Engineer: The target is a DUF1499 domain-containing protein from Nitrospirota, and the binder is a 92-residue minibinder.

Target sequence: MIRSLQPCPSSPNCVSTQASGQGHGILPYRYQKTLAEAKETLKTIVADLPRAKLVEEDGDYLHYEFTSLLLRFVDDVEFVFDDATRTIHFRSASRTGYSDLGVNRRRMEEIRVVVEGRL

Starting binder sequence: MLEKVLKFVIKTNSQLRKIEYKLDNGLEDPNILRKKLGKVKSDVEKFFTVIIEIFENSKELHPYVDIAKEIRLDQKRHIANIGHKIEMKMAQ

Backbone model:
């Protein structure tokens, strides 16, 4: 059973591959390699991002905290690997505030550009 | 130049925290706080417009362009969130 990602709140500071609300949806990543290879590739790419901290890893699940440069904002990024469909589901959401000025969506799309063709 | 950026950020962060504290505790008219926030927003926009241009065109300072942009984004997020709080209180 694939771990479910929490739904997004109504505030425009959350994107999720599993969200149904307007403005929260985002396409998942796909992978062709093995789960283990895809997971390590993703971890390597995320580890190079500024102020990303791996805070939990459990089976097919990864949880990172991203802290803004002035330490005011923490965004949570969670990945769930669904190996049956070769799909990486994810949620990127701010802990506080209302608007994130597009930060959560931009982060996940920038990761997509880097992972494209490497998964 | 980096010292000037640091001093500016410390000053404007202090201004933002003071506005937010007064807003959260009902210590000042939200219309007055909105005007104060607008001034800080303008100061931040003007300062970083100049600073990023300088950094982009300086061999010595160019390595700090991305850091300056990250600082600007952090402050813009904070300003936007305080602005949202003000609008919510004014709608009550």
């Amino acid at each position: 059973m694939i771990r479910s990602l929490q739904p997004c709140p109504s505030s425009p500071n959350c994107v999720s591959t599993q969200a149904s609300g307007q403005g929260h949806g985002i396409l998942p990543y796909r992978y062709q390699k093995t789960l283990a290879e895809a997971k390590e590739t993703l971890k390597t790419i995320v580890a190079d991002l500024p102020r990303a901290k791996l805070v939990e890893e459990d089976g097919d699940y990864l949880h990172y905290e991203f802290t803004s440069l002035l330490l005011r904002f923490v965004d949570d990024v969670e990945f769930v690997f669904d190996d049956a469909t070769r799909t990486i589901h994810f949620r990127s959401a701010s802990r506080t505030g209302y608007s994130d000025l597009g930060v959560n969506r931009r982060r996940m799309e920038e990761i997509r550009v880097v992972v494209e063709g490497r998964l | 130049m980096l010292e000037k950026v640091l001093k500016f950020v410390i000053k404007t962060n202090s201004q933002l925290r003071k506005i937010e504290y007064k807003l959260d505790n009902g210590l000042e008219d939200p219309n007055i706080l909105r005007k104060k926030l607008g001034k800080v927003k303008s100061d931040v926009e003007k300062f970083f417009t100049v600073i990023i241009e300088i950094f982009e065109n300086s061999k010595e300072l160019h390595p700090y362009v991305d850091i300056a942009k990250e600082i600007r984004l952090d402050q813009k997020r904070h300003i936007a969130n305080i602005g949202h709080k003000i609008e919510m209180k004014m709608a009550q």

What does the site look like?

Analyst: It is mostly loops. The target's L69, L70 and L71 form a hydrophobic stretch leading into strand residues R72, F73 and D75, and another loop contributes G97 through L101. The binder meets this surface mainly with helix 3, helped by helix 1. All structures and binding effects here are computed, not measured.

Engineer: What happens in a candidate with E70D and N81Y, both in helix 3?

Analyst: Predicted affinity is lower. The shorter D70 keeps the salt bridge to the target's R51 but no longer reaches L69. Y81 still rests against the target's G97, but loses asparagine's hydrogen bonds to the backbone of Y98 and S99. Either substitution could be responsible. The starting design remains the parent sequence, the best so far, on which the next candidate is built.

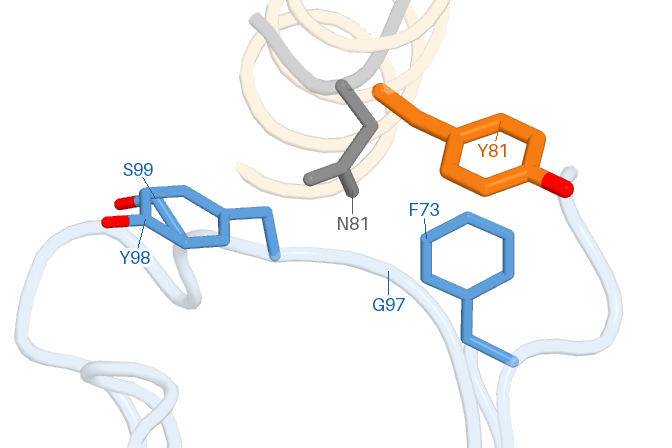
N81Y is shown with the old side chain in gray, the new one in orange, and target residues F73, G97, Y98 and S99 in blue. Throughout, dashed lines are the polar contacts of just the one model drawn; the discussion ignores those that don't recur across predictions.

Engineer: How does I67A, in helix 3, fare?

Analyst: It is a far poorer predicted binder, with no reliable placement on the target. The binder's I67 only grazes the target's L69, so direct contacts do not explain an effect this large.

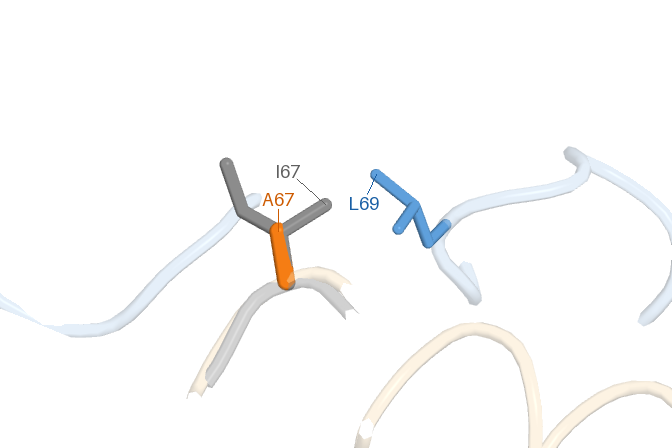
I67A is overlaid on the parent's pose beside target residue L69.

Engineer: What about R77P, further along that helix?

Analyst: It is predicted to diminish binding sharply, and no dependable bound arrangement emerges. In the parent sequence, R77 forms a salt bridge with the target's D75, hydrogen-bonds to S94, and lies against F73, D100, L101 and V103. Proline cannot supply those polar interactions and may also distort the helix.

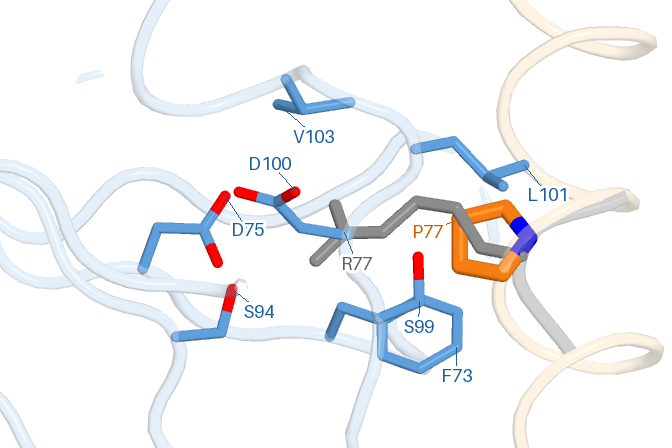
R77P is overlaid on the parent's pose among target residues including F73, D75 and S94.

Engineer: And R77N?

Analyst: This candidate is also expected to be a much weaker binder, and its placement is uncertain. Asparagine keeps the backbone NH that proline lacks, but it is short and neutral. That suggests arginine's reach and charge matter, beyond any effect on the helix.

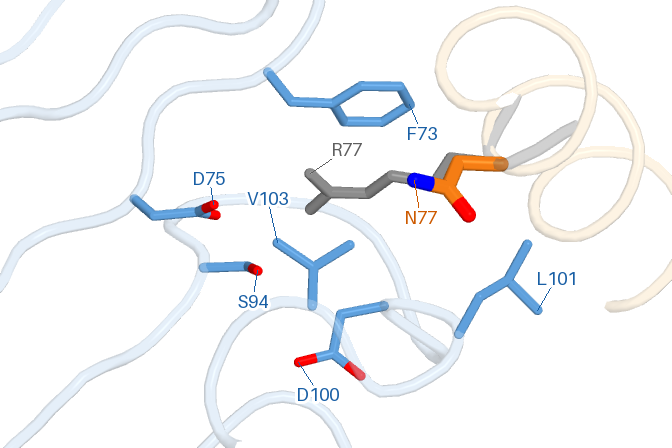
R77N is superimposed on the parent's pose near target residues F73, D75, S94 and L101.

Engineer: What does H78L do at the neighboring position?

Analyst: The modelled interaction gets stronger. Histidine both touches and hydrogen-bonds to the target's R72, while leucine keeps only the packing. The binder's I71 also loses contact with the target's L69, so the contacts offer no clear explanation. Leucine's greater preference for helices may contribute. H78L joins the parent sequence.

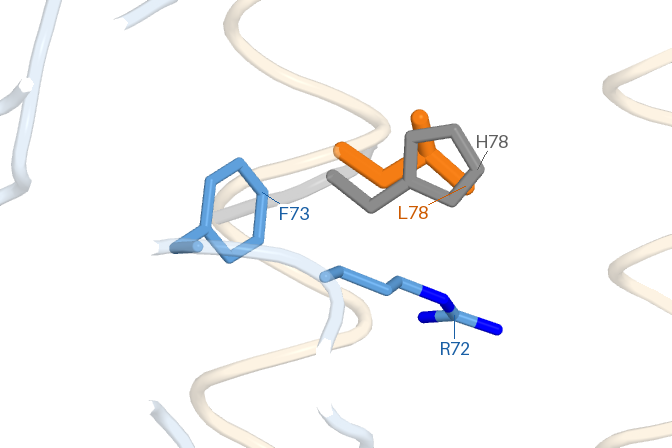
H78L is shown beside target residues R72 and F73.

Engineer: Over in helix 1, what comes of N13I?

Analyst: Predicted affinity is much higher. Asparagine's hydrogen bond to the target's R72 gives way to isoleucine packing against L70 and L71. The binder's V9 gains contact with the target's L70, and the binder's D74 now touches the target's L71 and hydrogen-bonds to its backbone. Covering these leucines with a nonpolar side chain probably helps seat the whole loop. N13I is carried forward.

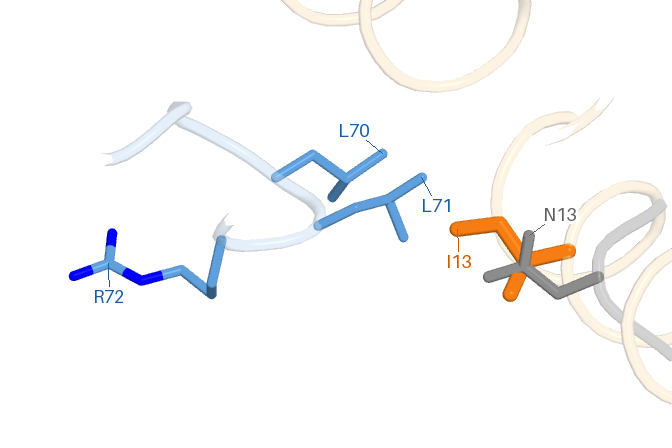
N13I is shown with target residues L70, L71 and R72.

Engineer: Back in helix 3, how does L73W compare?

Analyst: The modelled interaction gets much weaker. Leucine fits against the target's L101 and V103. Tryptophan keeps L101 but meets R106 in place of V103, suggesting that its large ring cannot settle into the same hydrophobic patch.

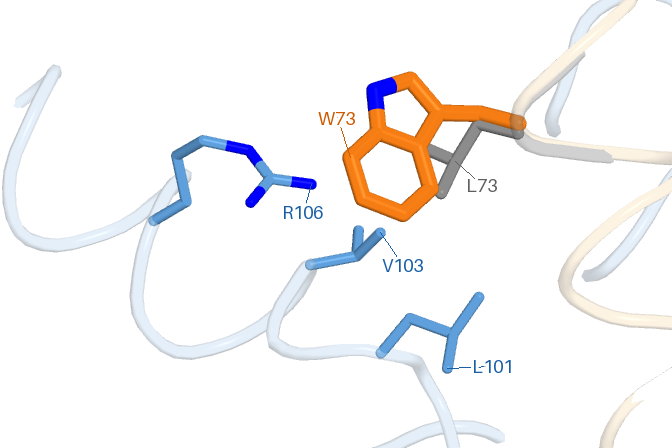
L73W is shown with target residues L101, V103 and R106.

Engineer: What is the effect of R77E?

Analyst: It makes a far poorer predicted binder. Glutamate still touches the target's F73 and D100, but loses the D75 salt bridge, the S94 hydrogen bond and the L101 contact. A negative charge near two aspartates is probably repelled. The binder's D74 also trades its hydrogen bonds with the target's S68 and the L71 backbone for one with the L69 backbone.

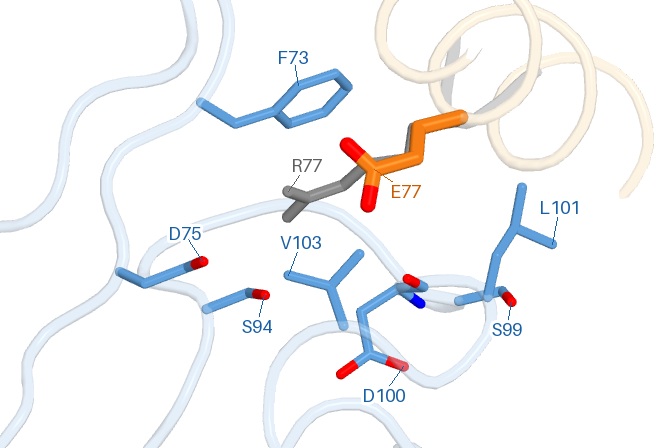
R77E is shown among target residues including F73, D75, S94 and D100.

Engineer: Suppose E70W and R77I come together?

Analyst: Predicted affinity is far lower. W70 touches the target's P50, giving up the R51 salt bridge and the L69 contact. I77 preserves packing with the target's F73, D100 and L101, but cannot bond to D75 or S94. Nonpolar contact seems a poor replacement for these charge pairs, though the two substitutions' effects cannot be separated.

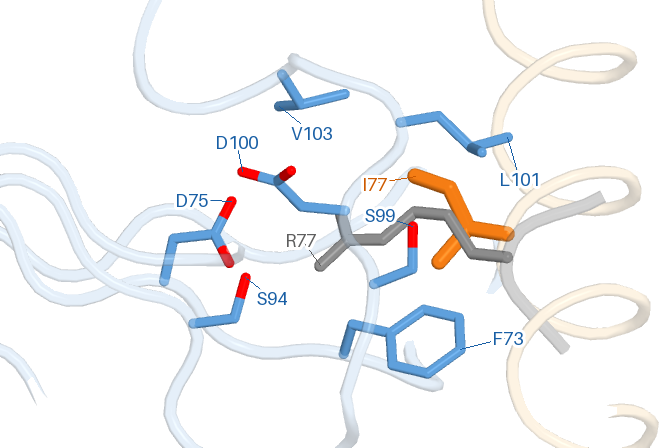
R77I is shown among target residues including F73, D75, D100 and L101.

Engineer: What about I71V, also in helix 3?

Analyst: Predicted affinity is essentially unchanged. Both side chains only brush the target's L69 and L70, so removing a methyl group plausibly costs little. The parent sequence keeps I71.

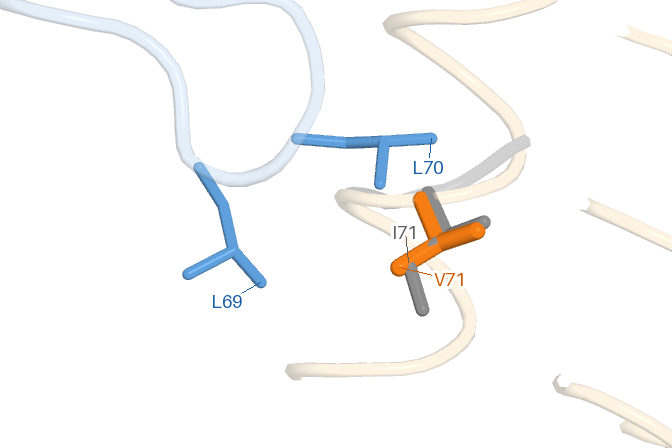
I71V is shown near target residues L69 and L70.

Engineer: How does a candidate with I67A and Q75F in that helix do?

Analyst: The pair is predicted to boost binding. Q75 hardly reaches the target's L70 and L71, whereas F75 presses against L70, as the binder's I71 now does too. Meanwhile, the binder's I13 leaves that leucine, and A67 gives up most of isoleucine's contact with the target's L69. An aromatic ring suits this nonpolar surface, but neither substitution can be credited alone. Since I67A is so damaging to predicted binding in the starting design, its effect appears to depend on the surrounding sequence. Both substitutions enter the parent sequence.

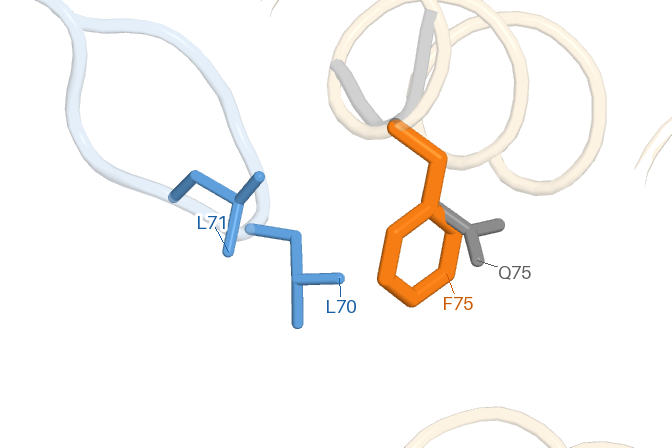
Q75F is shown beside target residues L70 and L71.

Engineer: What follows from V9R, in helix 1?

Analyst: The candidate is expected to be a much weaker binder. Arginine touches the target's L70 as valine does, but probably pays for bringing a bulky, charged group into a hydrophobic cluster. Elsewhere, the binder's L73 loses contact with the target's L101.

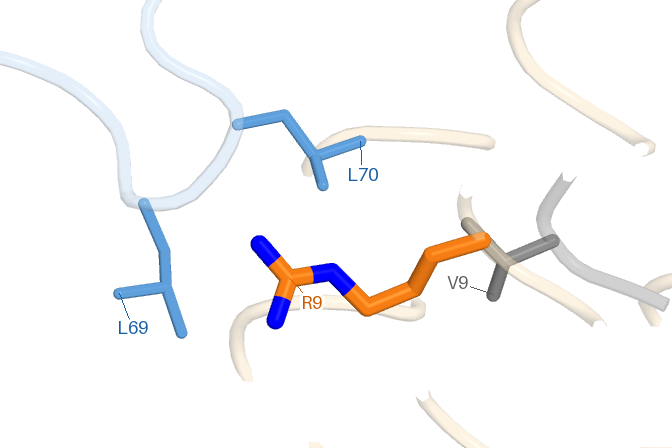
V9R is shown with target residues L69 and L70.

Engineer: And I71V combined with R77K?

Analyst: The modelled interaction gets far weaker. V71 retains contact with the target's L70. K77 still lies along the target's F73, D100 and L101, but the links to D75 and S94 disappear. Lysine is the likelier cause, since I71V alone makes little difference in an earlier parent sequence. Positive charge is apparently insufficient without arginine's longer reach and branched hydrogen-bonding tip.

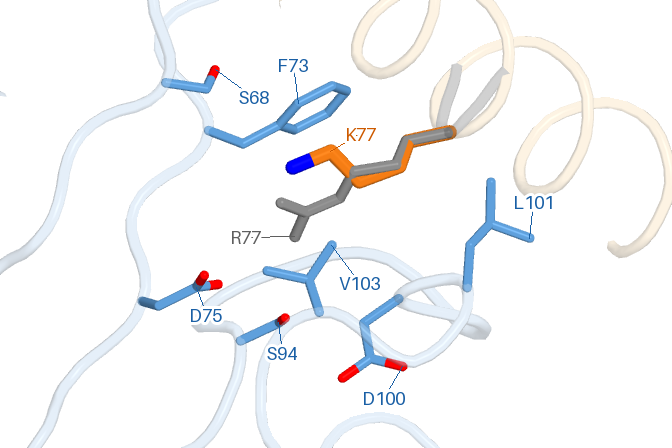
R77K is shown among target residues including F73, D75 and S94.

Engineer: Does P63K, earlier in helix 3, change anything?

Analyst: The modelled interaction stays about as strong. Neither proline nor lysine has a lasting contact with the target here, which fits the result. The parent sequence retains P63.

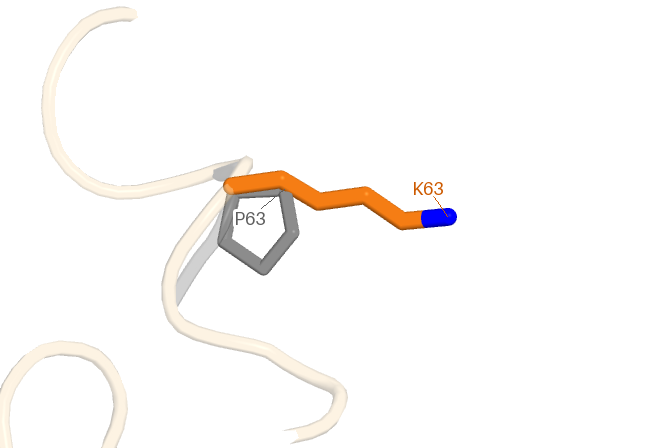
P63K is shown with no target residue close enough to draw.

Engineer: What happens with A67L?

Analyst: It is predicted to diminish binding. Leucine packs against the target's L69, which alanine only skims, but the binder's I71 loses its contact with the target's L70. In this parent sequence, the added bulk may shift the loop away from a better fit. A67 stays.

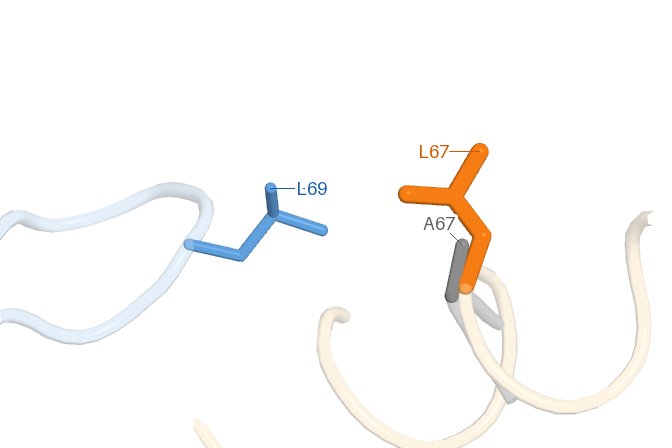
A67L is shown beside target residue L69.

Engineer: How about E3K, in helix 1?

Analyst: Predicted affinity is about the same. Neither side chain engages the target consistently, so the charge reversal probably lies too far from the interface to matter. It is not carried forward.

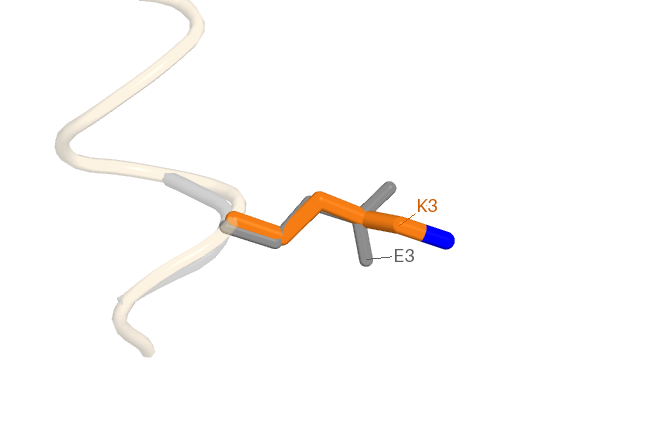
E3K is shown without target residues, as none lies near enough.

Engineer: Which sequence comes out best overall?

Analyst: The one carrying N13I, I67A, Q75F and H78L. It is a far better predicted binder than the start, and its interface is modelled with confidence.

Final binder sequence: MLEKVLKFVIKTISQLRKIEYKLDNGLEDPNILRKKLGKVKSDVEKFFTVIIEIFENSKELHPYVDAAKEIRLDFKRLIANIGHKIEMKMAQ

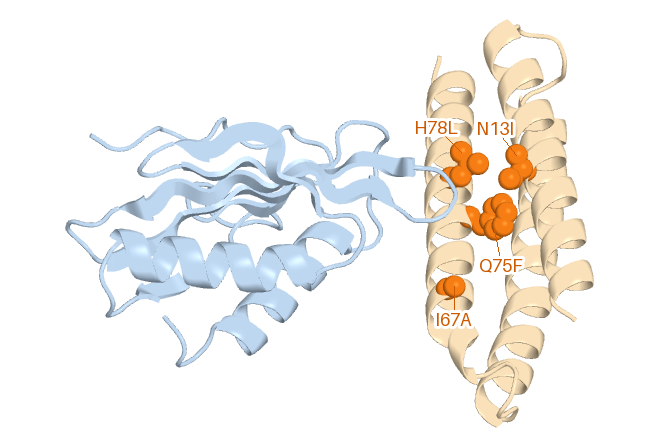
The final complex shows the target in pale blue and the binder in pale orange, with side chains that differ from the start as orange spheres.

Engineer: So what does this target want from a binder?

Analyst: The predictions favor nonpolar cover for its leucine loop, alongside precisely placed polar groups. In the final model, the binder's V9, I71 and F75 gather around the target's L70, while I13 and L78 meet the target's L71. A moderately sized side chain at binder position 73, here leucine, suits the target's L101 and V103.

The clearest polar preference is arginine at binder position 77, reaching the target's D75 and S94. Every candidate that replaces it has much lower predicted affinity. The binder's E70 pairs with the target's R51, and its N81 bonds to the backbone of the target's Y98, though evidence for keeping these comes only from paired substitutions. The binder's D74 hydrogen-bonds to the target's S68 and leucine-loop backbone, and its H84 rests on the target's Y98, but neither is varied.

The predictions argue against arginine at binder position 9, tryptophan at 73, and even a conservative lysine at 77. With F75 present, they also prefer alanine to leucine at 67, so an added contact is best judged together with what its neighbors lose.